Engineer: The target is a four-helix bundle copper-binding protein from Bacillales: MSHEKYASVIEVLHECMEACNHCYTSCLQEDNVKEMAECIRLDRECADICAFFEQSLTRDTPYVQELAQLCAKACRDCGEECAKHDHDHCQKCAEACRKCADECEKLVS

The starting design is a 76-residue minibinder: SSMFSDTFKAIARPLGRFFGVSPEIVEAVLEKVADIDDDEFDDDFVEELEEEFGKDNPNFPSFARTLKQLAEIYAG

Predicted complex (target, then binder):
């Protein structure tokens, strides 16, 4: 089954999607929400791309190389932005994104 | 390895479904993408797509921006 082949990556993608969505909603509640605008945008984009890649992997996409590159880029961008902010949800999201980008990059030959 | 190759389109179609963009709109977007050069898929082009196709789907901006990111992995 396709998920057995990619089980560890699928787990990391799901965790990253969850962390980015939590960070997204948490950032919208901060008093400094205007300063969080780029973090909010990248959280949404990264979460969506992780969810799409997980779905694609479970459907045996032939485009693993391309989607892994896309997802790694989105995760690196999101993680780097979130790491700039002291909020706990941003720091946790940054760690999840770094882990996810590392795992996606392993799929790129 | 043209960024507007069969591969780009093959990823864009299920991506459109993921964001709830109708197949008709996805194909119209792909026709516009075919008319631009590699370096023209920028934020201005994304805004153009949003203005033309995005008024009825709140997820269309996400679709368009993800297509831009996909195009960027092909840019060399």
């Amino acid at each position: 089954m396709s998920h057995e082949k990619y089980a560890s990556v699928i787990e990391v993608l799901h965790e990253c999607m969850e962390a980015c969505n939590h960070c997204y909603t948490s950032c919208l509640q901060e008093d400094n929400v205007k300063e969080m605008a780029e973090c909010i945008r990248l959280d949404r984009e990264c979460a969506d791309i992780c969810a799409f890649f997980e779905q694609s992997l479970t459907r045996d996409t032939p485009y693993v190389q391309e989607l892994a590159q896309l997802c790694a880029k989105a995760c690196r961008d999101c993680g780097e932005e979130c790491a700039k902010h002291d909020h706990d949800h941003c720091q946790k999201c940054a760690e999840a994104c770094r882990k996810c980008a590392d795992e996606c990059e392993k799929l790129v030959s | 390895s043209s960024m507007f190759s069969d591969t780009f389109k093959a990823i864009a179609r299920p991506l459109g479904r993921f964001f709830g963009v109708s197949p008709e709109i996805v194909e119209a977007v792909l026709e516009k993408v075919a008319d631009i050069d590699d370096d023209e898929f920028d934020d201005d082009f994304v805004e153009e797509l949003e203005e033309e196709f995005g008024k009825d789907n709140p997820n269309f901006p996400s679709f368009a921006r993800t297509l831009k990111q996909l195009a960027e992995i092909y840019a060399g």

How does it sit?

Analyst: Every structure and every effect on binding here comes from computation, not experiment. On binder helix 1, T7, A10 and I11 gather around target Y63, while P14, L15 and F18 cover target F52. On binder helix 4, T66 meets target I49, and I73 rests against target Q69 and L70. Polar links join binder N59 and S62 to target R44, binder R65 and Q69 to target E45, and binder E72 to target K73.

Engineer: Does mutating the binder with A10L and L15N improve or worsen binding?

Analyst: It greatly worsens predicted binding. Binder A10 touched target Y63 and L15 touched F52, but this variant has no reliable placement. Crowding by leucine or a polar asparagine beside an aromatic ring could be responsible.

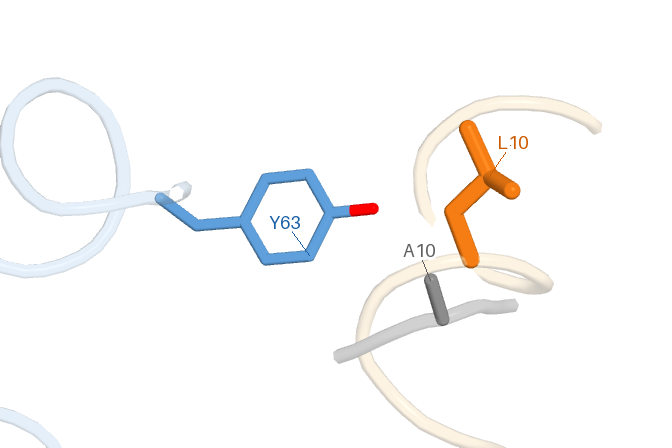
A10L is overlaid on the earlier pose near target Y63, with the old side chain gray, the new orange and target residues blue. These views use one predicted model apiece and draw its polar contacts as dashes; a bond that most other predictions lack is treated as absent in the text.

Engineer: True or false: binder Q69L would outperform the running best.

Analyst: False, it is predicted to do far worse. Leucine reaches target L70 and K73 but gives up glutamine's hydrogen bond to E45. In this setting, the new packing apparently fails to cover that loss.

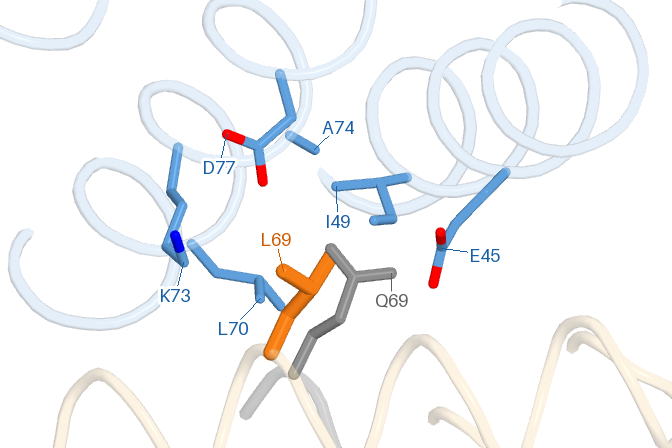
Q69L is shown with target E45, L70 and K73.

Engineer: Where does I73H stand relative to the running best?

Analyst: Far behind in the predictions. Isoleucine lay against target Q69 and L70, whereas histidine yields no dependable pose. Its polar ring may suit that patch poorly.

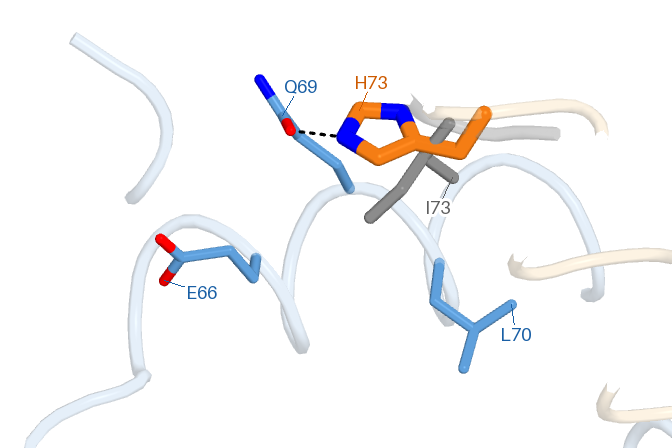
I73H is shown with target E66, Q69 and L70.

Engineer: Does I73R help or hurt?

Analyst: It hurts computed binding badly, again leaving the pose uncertain. With histidine, this suggests that the patch at target Q69 and L70 prefers a compact hydrocarbon side chain.

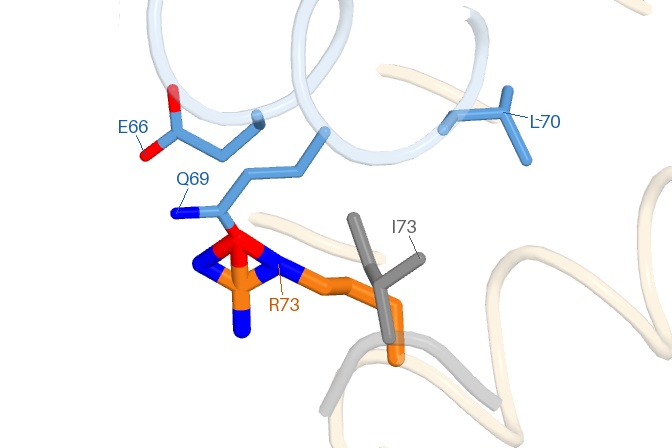
I73R appears beside target E66, Q69 and L70.

Engineer: True or false: L15K with F18I would beat the running best.

Analyst: False, it is expected to fall far short. Both original residues covered target F52, and F18 also met D48 and A51. No trustworthy pose emerges. Adding a charge and removing a ring probably disrupts this cluster, though their effects cannot be separated.

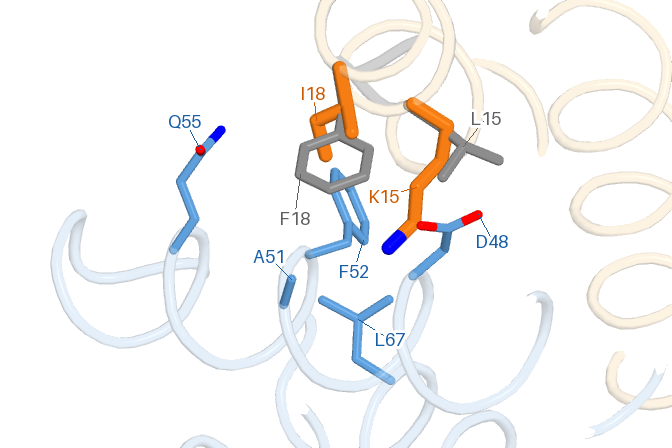
L15K and F18I are overlaid on the earlier pose near target D48, A51 and F52.

Engineer: Where does P14Y with R65H stand?

Analyst: Behind in predicted binding. Tyrosine keeps target F52 and adds a hydrogen bond to S56. Histidine still touches target E45 but loses arginine's salt bridge, and binder F18 leaves target D48. The losses may outweigh the gains, but neither mutation can be singled out.

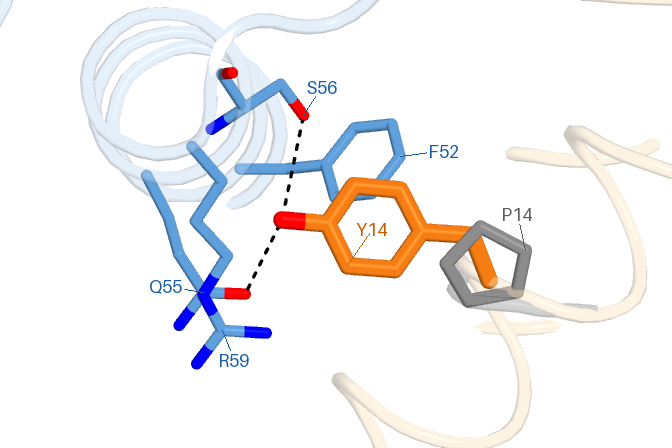
P14Y is shown with target F52, Q55 and S56.

Engineer: Does T7P with I73V improve or worsen binding?

Analyst: Neither; the prediction is neutral. Proline retains target Y63 but loses E66, while valine keeps target Q69 and trades L70 for E66. Valine's resemblance to isoleucine may explain why it is tolerated.

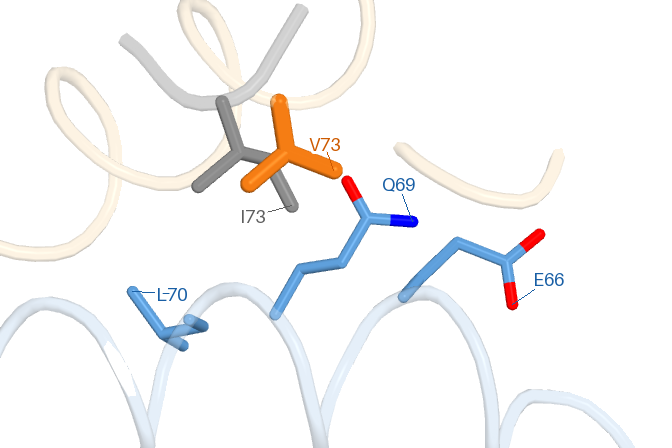
I73V is shown with target E66, Q69 and L70.

Engineer: True or false: T7F with Q69Y would outperform the running best.

Analyst: False, it is modelled to underperform. Phenylalanine keeps target Y63 and E66, although binder I11 loses E66. Tyrosine swaps the hydrogen bond to target E45 for one to D77 and lies against L70, K73 and A74. These contacts do not clearly explain the decline.

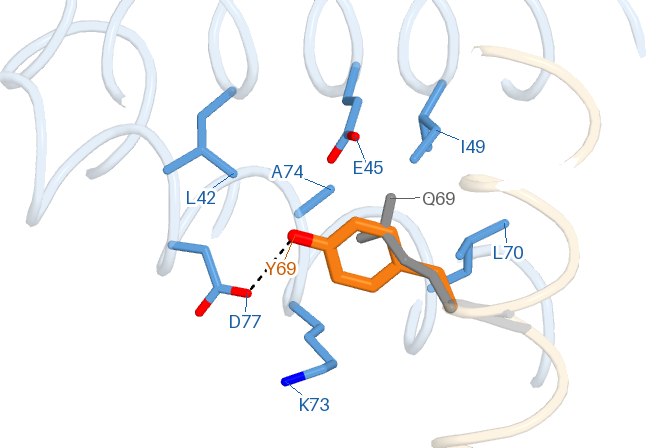
Q69Y appears among target E45, L70, K73, A74 and D77.

Engineer: Where does Y74K stand?

Analyst: Ahead in predicted binding, so it becomes the running best. Tyrosine leaned on target E66; lysine has no lasting contact, but binder I73 now reaches target K73. A positive charge near acidic E66 may help without forming a salt bridge.

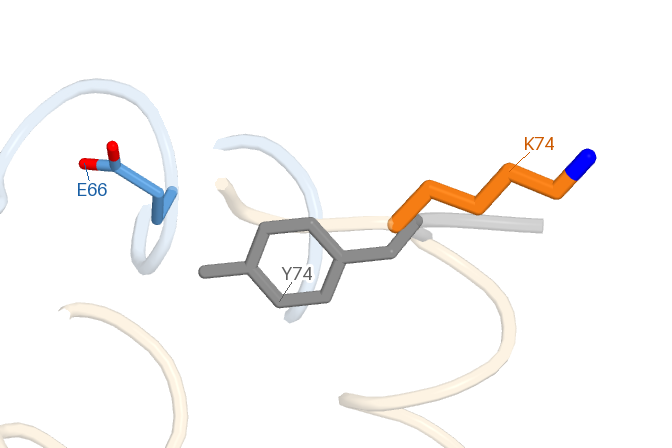
Y74K is shown with target E66.

Engineer: Does adding F4D improve or worsen binding?

Analyst: It improves computed binding and is carried forward with Y74K. Neither residue at this loop position holds on to the target. Elsewhere, binder M3 gains packing with target E66, R65 with E45, and T66 with L70, while I73 loses K73. The benefit seems indirect, perhaps a shift in how the binder settles.

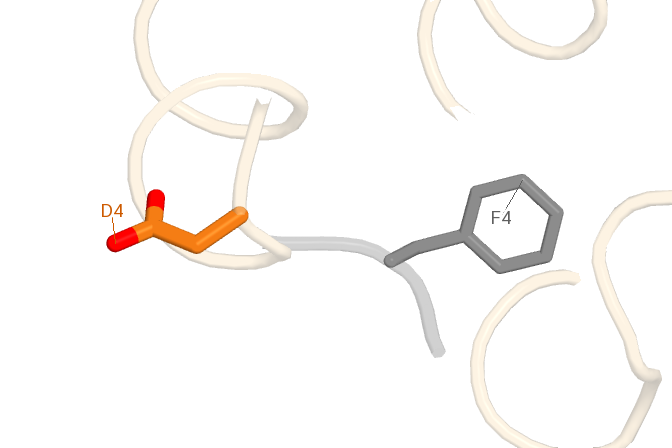
F4D is shown with the old binder overlaid on the new pose and no target residue close enough to draw.

Engineer: True or false: T66I would beat this running best.

Analyst: False, the two are predicted to tie. Isoleucine keeps target I49 but loses L70, while binder I73 regains target K73. The changes may cancel out.

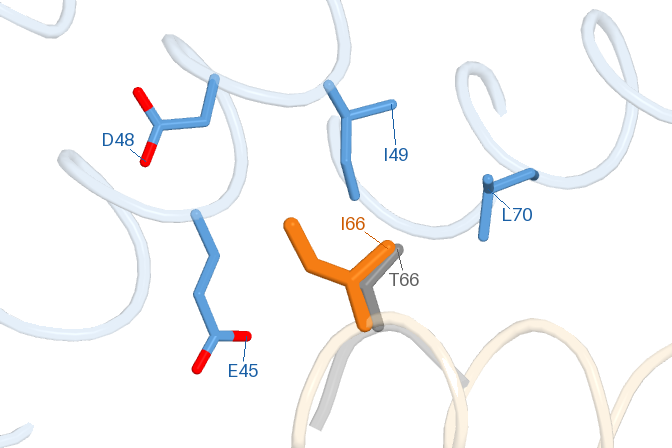
T66I is shown with target E45, I49 and L70.

Engineer: Where does R65M stand?

Analyst: Level in the predictions. Arginine lay against target E45 and the similarly charged R41; methionine only grazes E45. Relief from repulsion may offset the lost packing.

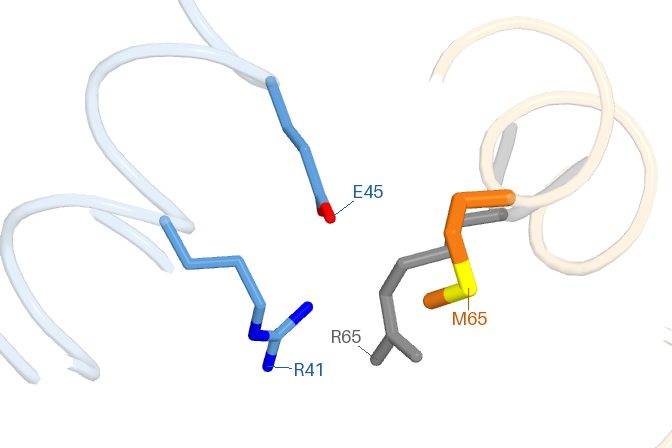
R65M appears beside target R41 and E45.

Engineer: Does A10V with Q69R help or hurt?

Analyst: Neither, as modelled. Valine stays on target Y63. Glutamine's contacts had become faint, whereas arginine forms salt bridges to target E45 and D77 and touches L70 and A74. However, binder E72 loses its bridge to target K73, possibly erasing the gain.

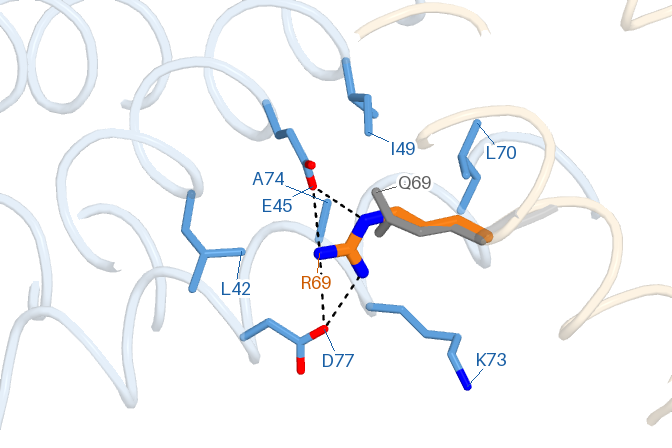
Q69R is shown with target E45, L70, A74 and D77.

Engineer: True or false: F18Y would outperform the running best.

Analyst: False, a tie is expected. Tyrosine preserves the ring's contacts with target D48, A51 and F52, reaches Q55 and hydrogen bonds to D48. That bond may merely repay the cost of taking the hydroxyl out of water.

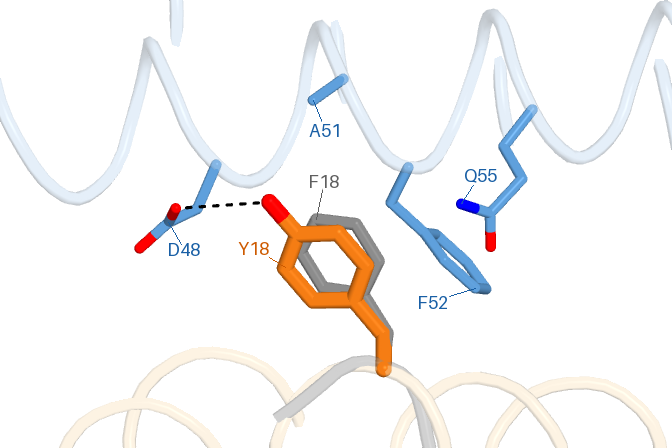
F18Y appears among target D48, A51, F52 and Q55.

Engineer: Where does S62N with E72N stand?

Analyst: Level in computed binding. Binder position 62 only brushes target R44 and D48 with either residue. Position 72 loses its salt bridge to target K73, which suggests that link contributes little.

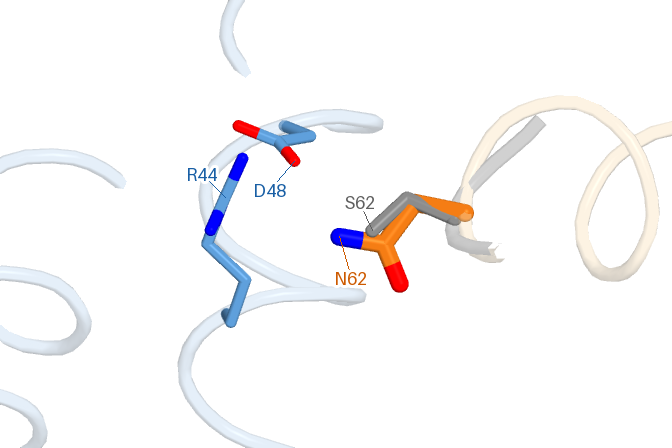
S62N is shown with target R44 and D48.

Engineer: Does E72Q alone improve or worsen binding?

Analyst: Neither; it looks neutral in the predictions. The salt bridge to target K73 fades to a light touch, and binder T66 loses target L70. Charge pairs often add little when water competes for them, as it may here.

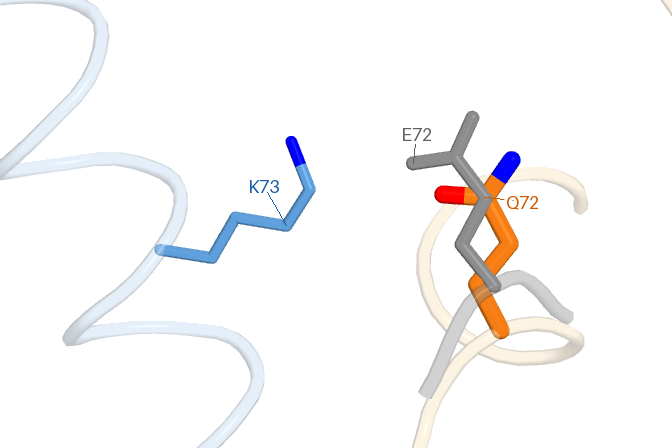
E72Q appears beside target K73.

Engineer: True or false: T66I with Q69L would beat the running best.

Analyst: True, it is predicted to bind better, and both mutations are kept. Isoleucine holds target I49 and L70 and adds E45. Leucine replaces glutamine's glancing contacts with packing against target L70, K73 and A74. About a helical turn apart, the two may form one hydrophobic surface around L70.

T66I alone was neutral, and Q69L did far worse in the starting design. That could mean cooperation, but F4D and Y74K have also arrived since, and glutamine no longer has a steady hydrogen bond to lose.

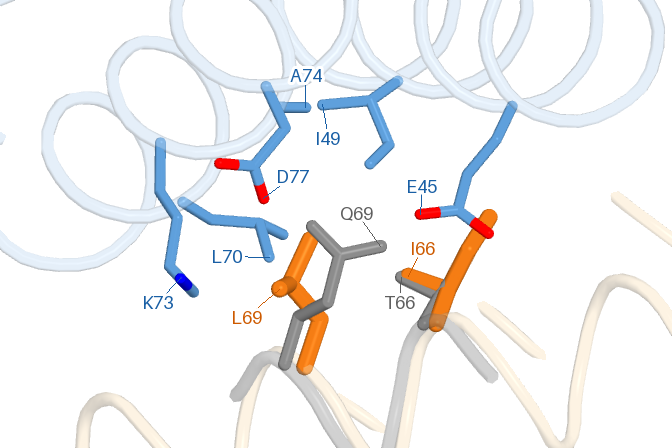
T66I and Q69L are shown with target E45, I49, L70, K73 and A74.

Engineer: Where does I73V stand on this background?

Analyst: Level, as modelled. Valine retains target Q69 and L70, so a slightly smaller branched hydrocarbon appears sufficient.

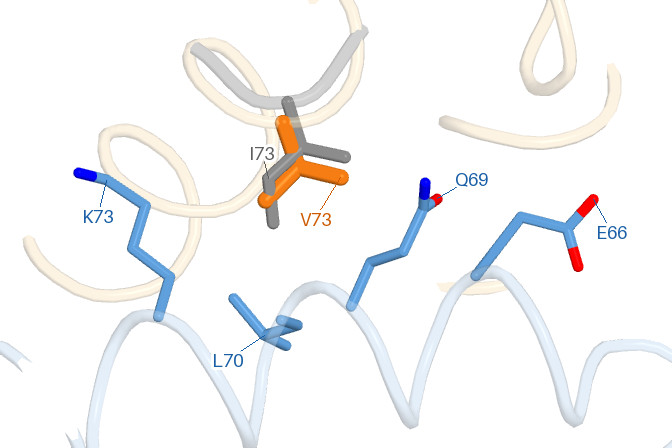
I73V appears beside target Q69, L70 and K73.

Engineer: Does N59Q improve or worsen binding?

Analyst: Neither; predicted binding is about the same. The longer amide loses asparagine's hydrogen bond to target R44, suggesting that bond is dispensable.

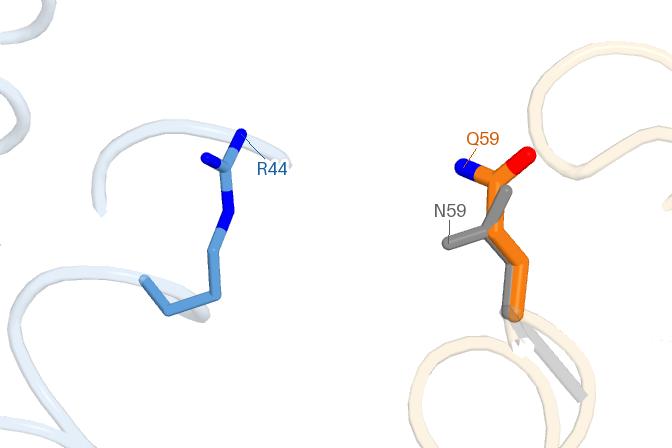
N59Q is shown with target R44.

Engineer: Which design is best overall?

Analyst: The one carrying F4D, T66I, Q69L and Y74K. Its predicted binding is far better than the starting design's, and its interface is confidently modelled. Its sequence is: SSMDSDTFKAIARPLGRFFGVSPEIVEAVLEKVADIDDDEFDDDFVEELEEEFGKDNPNFPSFARILKLLAEIKAG

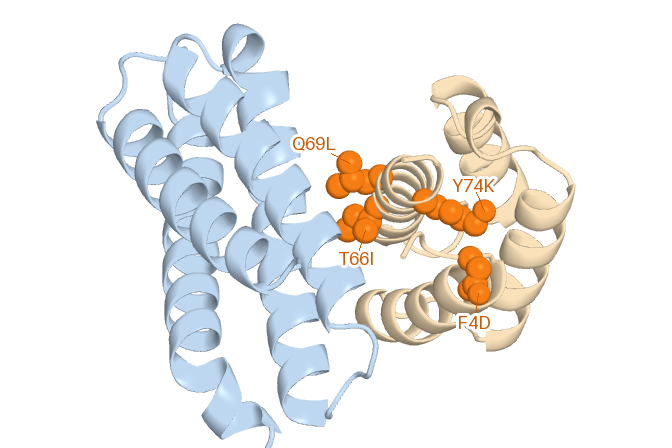
The whole complex shows the target in pale blue and the binder in pale orange, with side chains that differ from the start as orange spheres.

Engineer: What does this target want from a binder?

Analyst: The predictions favor two largely hydrophobic patches. On helix 1, binder T7, A10 and I11 meet target Y63, while P14, L15 and F18 surround target F52. A nonpolar residue at 15 and an aromatic at 18 look safest, although the evidence against alternatives comes from paired mutations.

On helix 4, they favor branched hydrocarbons around target L70: isoleucine at 66 together with leucine at 69, and isoleucine or valine at 73. Aspartate at 4 and lysine at 74 are preferred to the original aromatics, despite lacking steady contacts. The polar residues at binder positions 59, 62, 65 and 72 each tolerate some substitution, and extra hydrogen bonds or salt bridges bring no clear gain.

The predictions argue against histidine or arginine at 73, disturbing the cluster around target F52, and installing leucine at 69 without the accompanying mutations.